# An antibody Fv against a KEOPS Pcc1-like subunit

The antibody covers a mostly helical face of a Pcc1-like subunit of the KEOPS complex, along with a neighbouring strand and loop. This surface mixes hydrophobic and aromatic side chains with acidic and basic ones. All structures and effects here are computed predictions, which real binding may not follow.

Target: MTEIAVEYAAGNRLRSEAETARRLIDAYLGDRPDVDRVTLSPSGESVFCVSVEGDRIWCTDTREWIDSMEAVTAARRRLSELS

Starting Fv: VH: QVQLVQSGAEVKKPGSSVKVSCKASGGTFRNYRYGWVRQAPGQGLEWVGSVGANTGVTNYARKFQGRVTITADKSSNIAYMELTSLRFEDTAVYYCARLSSRGRKPDPLALSYSMDVWGQGTTVTVSS VL: QSALTQPPSASGSPGQSVTISCTGTYNDFGDPDNVSWYQQHAGKVPKLMIFEVSKRSSGVPDRFSGSKSGNTASLTVSGLQAEDEADYYCSSFDILDGAFVFGGGTKLTVL

Predicted complex (target, then binder):
Amino acid sequence: MTEIAVEYAAGNRLRSEAETARRLIDAYLGDRPDVDRVTLSPSGESVFCVSVEGDRIWCTDTREWIDSMEAVTAARRRLSELS
Amino acid sequence: QVQLVQSGAEVKKPGSSVKVSCKASGGTFRNYRYGWVRQAPGQGLEWVGSVGANTGVTNYARKFQGRVTITADKSSNIAYMELTSLRFEDTAVYYCARLSSRGRKPDPLALSYSMDVWGQGTTVTVSS
Amino acid sequence: QSALTQPPSASGSPGQSVTISCTGTYNDFGDPDNVSWYQQHAGKVPKLMIFEVSKRSSGVPDRFSGSKSGNTASLTVSGLQAEDEADYYCSSFDILDGAFVFGGGTKLTVL
Repeated sequence: MTEIAVEYAAGNRLRSEAETARRLIDAYLGDRPDVDRVTLSPSGESVFCVSVEGDRIWCTDTREWIDSMEAVTAARRRLSELS
Repeated sequence: QVQLVQSGAEVKKPGSSVKVSCKASGGTFRNYRYGWVRQAPGQGLEWVGSVGANTGVTNYARKFQGRVTITADKSSNIAYMELTSLRFEDTAVYYCARLSSRGRKPDPLALSYSMDVWGQGTTVTVSS
Repeated sequence: QSALTQPPSASGSPGQSVTISCTGTYNDFGDPDNVSWYQQHAGKVPKLMIFEVSKRSSGVPDRFSGSKSGNTASLTVSGLQAEDEADYYCSSFDILDGAFVFGGGTKLTVL
């Protein structure tokens, strides 16, 4: 039912970090019955965010270290709010 | 080299609030989460909550939800914990700690935090 | 429901080995590498000794070792010395809740 997306600035340096975040989210949340898929979503905007059903629920400044564990917690919290 | 220096001891009445500060020096403040752990006299360690210095994202233990606010000020490199509606049971030493992880690239299932740097503690006494 | 169980005390004579257990539920140890151990001398701040089950923090002597089997993590202190007398806490990080869980602590006495 629910789609989780890692949105990242389509550039070159962020795809690896985005895939790391996607894999972590998929590992912890991807097998939930309320989660349909966990995807990458390249963006023309200068962003690094996690979206649940198109709503950006977690965003970070990529000039600093990107904490993918924080993203998992945020996504789990949103899923709990929707159920 | 990294140090966390906390504000001084506080004596408070029941029903009041306390705000404890935790100043980081000698490192990059914005690359970490900062957590709070308390220890009542003669008791064990108890998790309170944390904030991400980069994002401002907070996580609070269920016991403290609704009474605690944890913030980070990137401009001053200070994390804060405010606890409201104080009770006698809130008498404890409150520690701040830096949450460290293995990094950004390893096996996603191996990622975790540990608390590698601790502040000296702030004694909060709730007394009438 | 998320307390970790430790024995309240442990003891040994100098030169012996002592093992302190830390038992969680499946949910507490669902991430197999998510266990840390902290040492706290009386009146002092806690110090990280072991992270990721078995990795020693910088400056921690190799006589401190950690392991995990099933839902039980263990801290072993070999070659026990007087300065090892302290309280020891295990912890795990629950990534889904974004929170640490601690054990109740073990007071290690050197006889």

Antibody residues carry VH or VL and are numbered sequentially along each chain; residues without a prefix belong to the target. Each mutant is built on and compared with the baseline, the best design so far.

## VH R30Q and VH Y113D

What happens with R30Q in CDR-H1 and Y113D in CDR-H3? Binding is predicted to weaken sharply.

In the baseline, VH Arg30 rests against Glu64, while VH Tyr113 hydrogen-bonds to Asp67 and lies against it and Met69. The mutant cannot be placed reliably. Losing the ring and putting an acid beside Asp67 is a plausible cause.

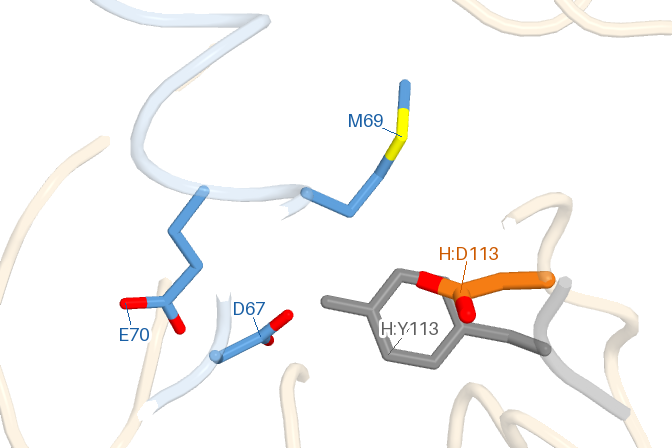
VH Y113D near Asp67, Met69 and Glu70, with the old side chain gray, the new one orange and target residues blue. Here and below, any dashes link polar atoms that lie close in one sampled model; a bond that most other predictions lack is treated as absent in the text.

## VH R33L and VH N54R

How do R33L in CDR-H1 and N54R in CDR-H2 fare? They are expected to reduce affinity greatly.

VH Arg33 forms a salt bridge with Glu70, which leucine cannot do. VH Asn54 hydrogen-bonds to Thr60 and the Asp61 backbone, where arginine may be too long. With no dependable model of the complex, either could be responsible.

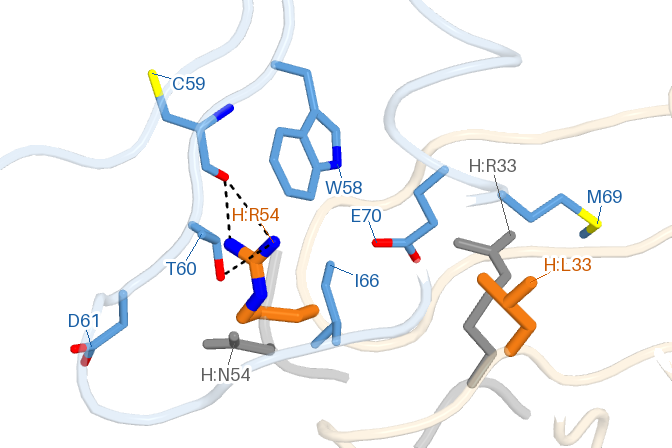
VH R33L and N54R with Thr60, Asp61 and Glu70.

## VH S101T and VH L111F

What about S101T and L111F, both in CDR-H3? This mutant is predicted to bind more tightly and becomes the baseline.

VH Thr101 keeps serine's contact with Trp65 and adds Met69. VH Phe111 keeps leucine's contact with Met69 and reaches Leu24. The larger side chains probably cover this hydrophobic patch better, though their contributions cannot be separated.

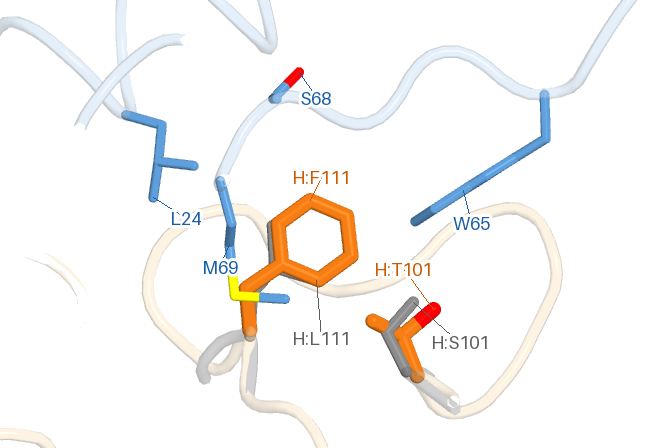
VH S101T and L111F beside Leu24, Trp65 and Met69.

## VH R30S and VL D97E

Does pairing R30S with D97E in CDR-L3 change anything? The pair is predicted to be tolerated, without gain, so the baseline stays.

VH Ser30 trades arginine's salt bridge to Glu64 for a hydrogen bond. VL Glu97 preserves aspartate's salt bridge with Arg76, suggesting that either acid can serve.

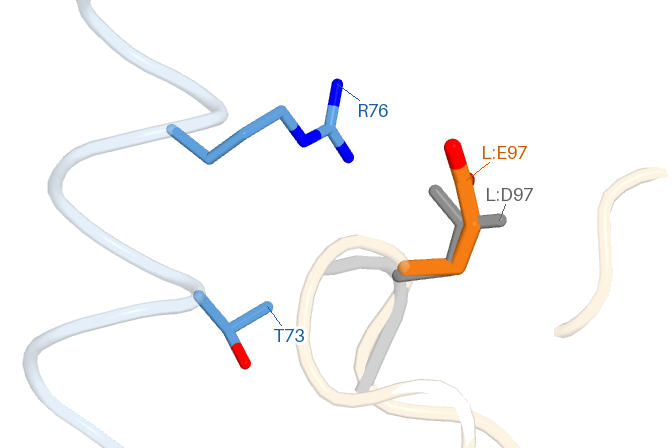
VL D97E with Thr73 and Arg76.

## VH T28N and VL D97S

And T28N in CDR-H1 with D97S? These substitutions are predicted to weaken binding.

VH Asn28 grazes Glu64, where threonine had no stable contact. VL Ser97 gives up the Arg76 salt bridge and only brushes Thr73 and Arg77. Since glutamate is accepted here, the missing charge is the likelier cause.

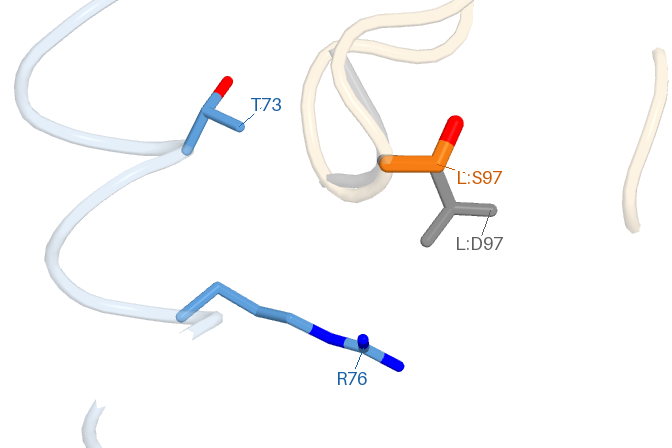
VL D97S with Thr73 and Arg76.

## VL I95H and VL G98Y

What do I95H and G98Y do in CDR-L3? They are expected to reduce affinity.

VL His95 retains Tyr28 and Met69 but loses isoleucine's contact with Val72, and its backbone hydrogen bond moves from Thr73 to Arg76. VL Tyr98 settles against Met69 and Thr73, which glycine hardly reached. Elsewhere contacts reshuffle: VH Arg30 gains a salt bridge to Asp61, while VH Asn59 loses its bond to Arg77. The added bulk may shift the whole fit.

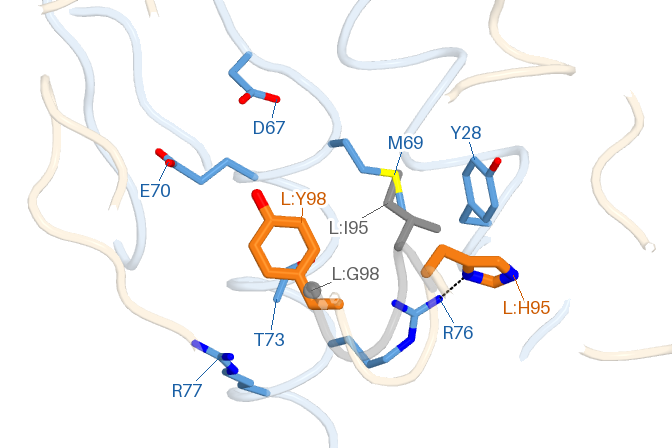
VL I95H and G98Y among Tyr28, Met69, Thr73 and Arg76.

## VH T55L and VH Y113R

Where does T55L in CDR-H2 lead when combined with Y113R? The mutant is predicted to bind far more weakly.

No trustworthy binding position emerges. Leucine lacks the hydroxyl with which VH Thr55 can hydrogen-bond to Glu70. Arginine might complement Asp67, but it may not replace the VH Tyr113 ring against Met69.

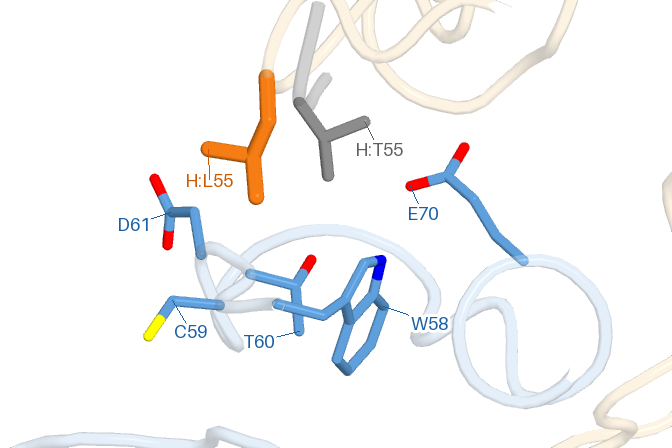
VH T55L, overlaid on the earlier design's pose, near Trp58, Thr60 and Glu70.

## VH G52A and VH R104K

What follows from G52A in CDR-H2 and R104K in CDR-H3? The pair is predicted to be severely damaging.

The mutant's placement is uncertain, and the old contacts hardly explain why: VH Gly52 just skims Glu70, and VH Arg104 has no persistent partner in this baseline. Perhaps the glycine position has no room for even a methyl group.

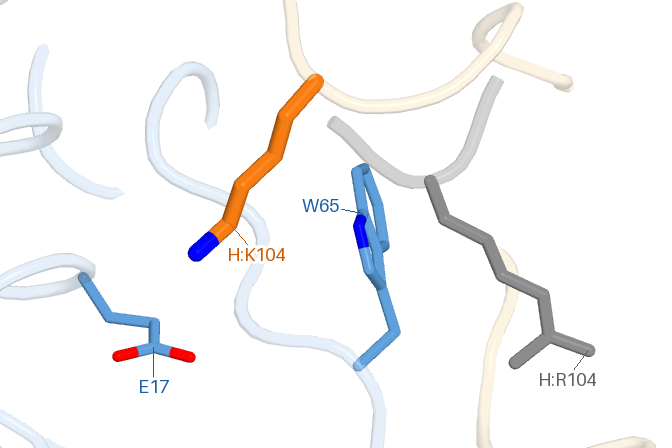
VH R104K, overlaid on the earlier design's pose, with Glu17 and Trp65.

## VH T101F and VH R104Y

How does CDR-H3 take T101F and R104Y? Binding is predicted to weaken.

VH Phe101 meets Trp65 and Met69, as threonine did. VH Tyr104 newly reaches Thr20 and Leu24, and VH Phe111 gains Tyr28, but VH Tyr113 no longer lies against Asp67. The new rings may disturb the loop more than their contacts repay.

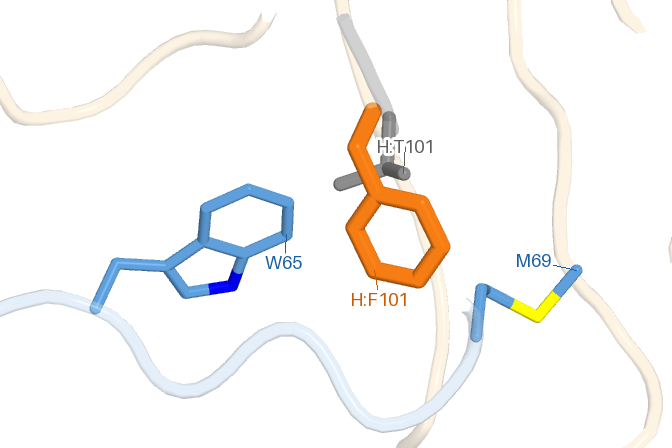
VH T101F beside Trp65 and Met69.

## VH R33K and VL L96F

What of R33K together with L96F in CDR-L3? Affinity is expected to fall steeply.

VH Lys33 keeps the Glu70 salt bridge. VL Phe96 stays on Arg76 but loses leucine's contact with Tyr28, and neighbouring VL Ile95 lets go of Val72 and Thr73. The ring may unseat CDR-L3, although lysine could also be an imperfect substitute for arginine.

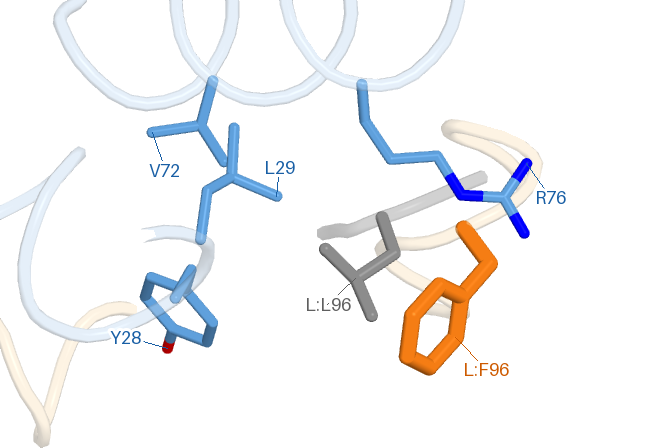
VL L96F with Tyr28, Val72 and Arg76.

## VL S57P and VL F93Y

What comes of S57P in CDR-L2 and F93Y in CDR-L3? They are predicted to strengthen binding substantially, and both enter the baseline.

VL position 57 makes no lasting target contact before or after. VL Tyr93 lightly touches Thr73, which phenylalanine did not, and VH Leu109 recovers its starting contacts with Ala27 and Tyr28. Such modest changes leave the size of the gain unexplained; better support for the loops is one possibility.

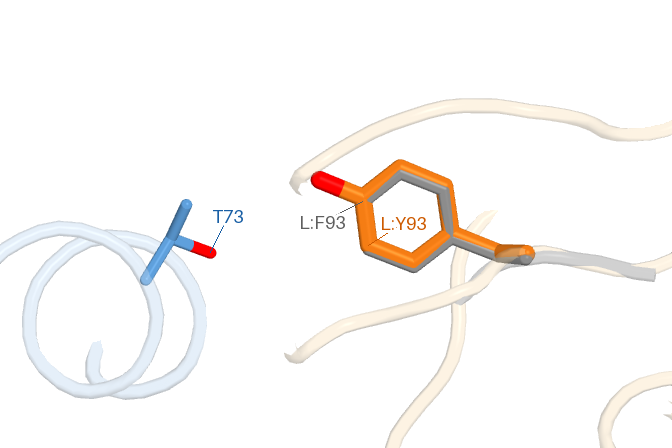
VL F93Y near Thr73.

## VH G52F and VH F111M

How does this baseline respond to G52F and F111M? The mutant is predicted to bind much more weakly.

It finds no convincing orientation. Methionine could plausibly cover Thr20 and Met69, as VH Phe111 now does, so suspicion falls on a ring replacing VH Gly52 close to Glu70.

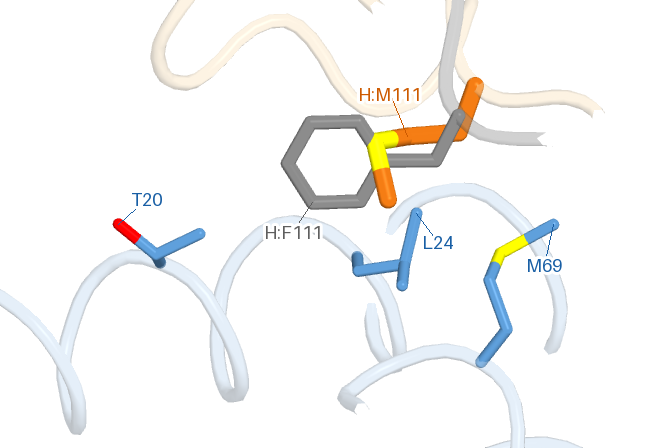
VH F111M with Thr20, Leu24 and Met69.

## VH R30S and VL D97E on the current baseline

What do R30S and D97E do in this setting? Predicted affinity is again essentially unchanged, and neither is kept.

VL Glu97 maintains the Arg76 salt bridge. VH Ser30 scarcely reaches Glu64, suggesting that arginine's contact there contributes little.

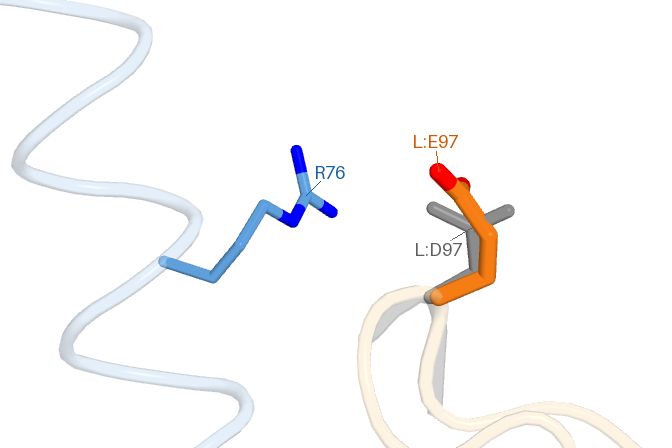
VL D97E beside Arg76.

## VH N31D and VH R33Q

What is the effect of N31D and R33Q in CDR-H1? They are predicted to be highly damaging.

VH Asp31 exchanges asparagine's hydrogen bond to the Trp65 backbone for one to Thr62, and brings negative charge close to Glu64. VH Gln33 bonds to Asp67 but cannot form the Glu70 salt bridge. Both make the loop less positive, which probably suits this acidic patch poorly.

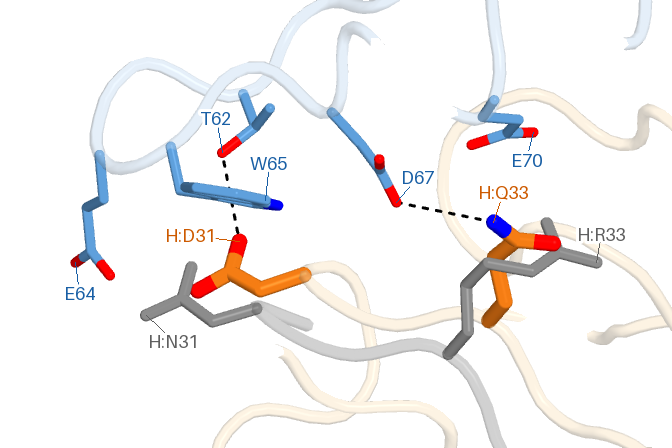
VH N31D and R33Q among Thr62, Glu64, Trp65, Asp67 and Glu70.

## VH N54L and VH F111S

How do N54L and F111S compare with the baseline? They are predicted to be tolerated, but bring no improvement and are not adopted.

VH Leu54 rests on Asp61 and Glu64 without asparagine's hydrogen bonds. VH Ser111 keeps Met69 but loses Thr20, and VH Leu109 slips off Tyr28. Apparently neither those bonds nor the ring is indispensable.

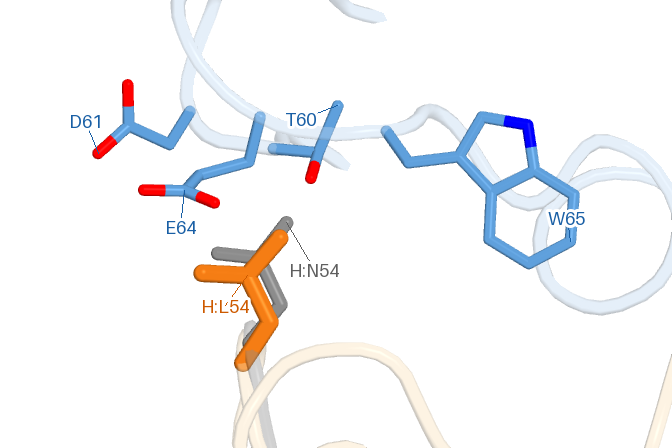
VH N54L with Thr60, Asp61 and Glu64.

## VH P108D and VH F111V

And P108D with F111V in CDR-H3? Affinity is expected to stay about level, so the baseline stands.

VH Asp108 leaves proline's place against Arg23 and Leu24 and merely grazes Thr20. VH Val111 touches Leu24, Tyr28 and Met69 only faintly, while VH Leu109 loses Ala27 and Tyr28. This stretch of the loop seems to have some slack.

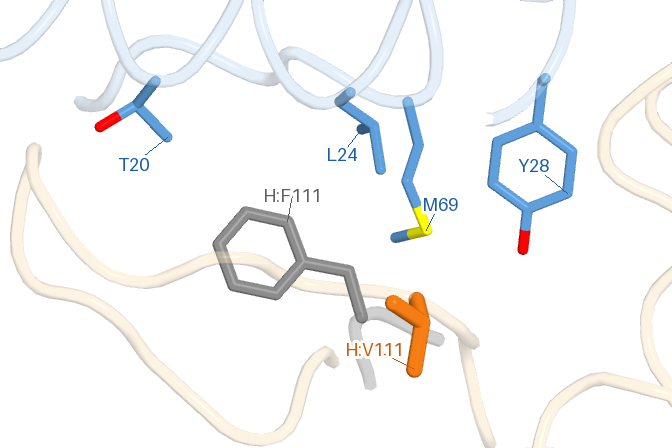
VH F111V with Thr20, Leu24, Tyr28 and Met69.

## VH F111I and VL Y93A

What results from F111I with Y93A? Binding is predicted to weaken drastically.

The complex cannot be modelled with confidence. Since VH position 111 accepts serine and valine in other mutants, removing the VL Tyr93 ring is the stronger suspect. Its contact with Thr73 is slight, so it may instead support the surrounding loops.

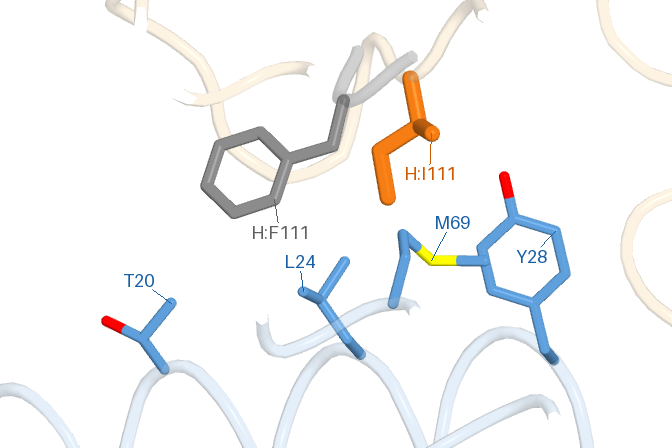
VH F111I with Thr20, Leu24, Tyr28 and Met69.

## VH F111Y and VH Y113H

What happens when CDR-H3 carries F111Y and Y113H? A large loss of affinity is expected.

No reliable arrangement is found. Histidine may be too short to reproduce the hydrogen bond from VH Tyr113 to Asp67, though a new hydroxyl at VH position 111, near Met69, could also interfere.

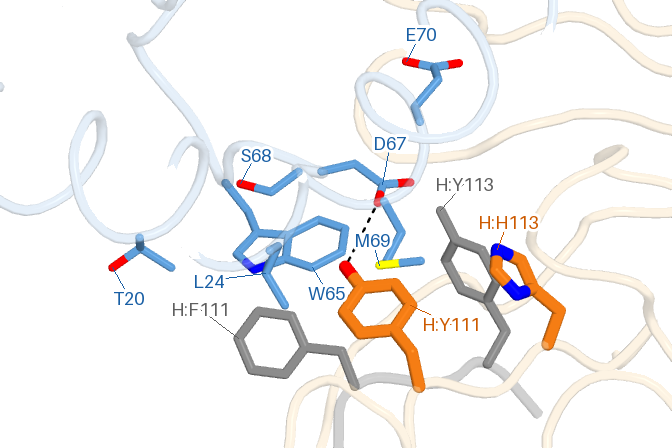
VH F111Y and Y113H near Thr20, Asp67 and Met69.

## The resulting design

The best design carries VH S101T and L111F with VL S57P and F93Y. Its interface is confidently modelled, and it is predicted to bind far more tightly than the starting Fv.

Final Fv: VH: QVQLVQSGAEVKKPGSSVKVSCKASGGTFRNYRYGWVRQAPGQGLEWVGSVGANTGVTNYARKFQGRVTITADKSSNIAYMELTSLRFEDTAVYYCARLSTRGRKPDPLAFSYSMDVWGQGTTVTVSS VL: QSALTQPPSASGSPGQSVTISCTGTYNDFGDPDNVSWYQQHAGKVPKLMIFEVSKRPSGVPDRFSGSKSGNTASLTVSGLQAEDEADYYCSSYDILDGAFVFGGGTKLTVL

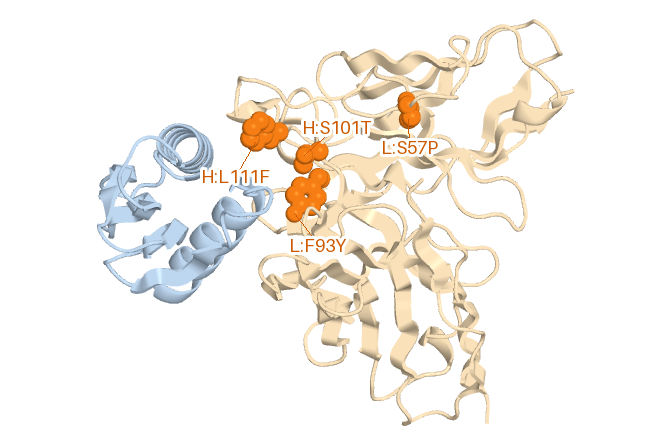
The final complex, with the target pale blue, the binder pale orange and side chains that differ from the start as orange spheres.

## What this target wants

The predictions favor matching charge at both ends of the site: VH Arg33 against Glu70, and aspartate or glutamate at VL position 97 against Arg76. Between them, they favor VH Tyr113 across Asp67 and Met69, a compact VH Thr101 on Met69, and aliphatic VL Ile95 and Leu96 against Tyr28. VH Asn31 and Thr55 supply hydrogen bonds to the Trp65 backbone and Glu70. VL Tyr93 and Pro57 are favored together, despite little direct contact.

VH positions 30, 54, 108 and 111 accept some variation. The predictions argue against enlarging VH Gly52, replacing VH Tyr113, stripping the ring from VL position 93, crowding VL positions 95, 96 and 98 with rings, or adding acids near Glu64 and Asp67. Because every substitution comes with a partner, each single-position preference remains an inference.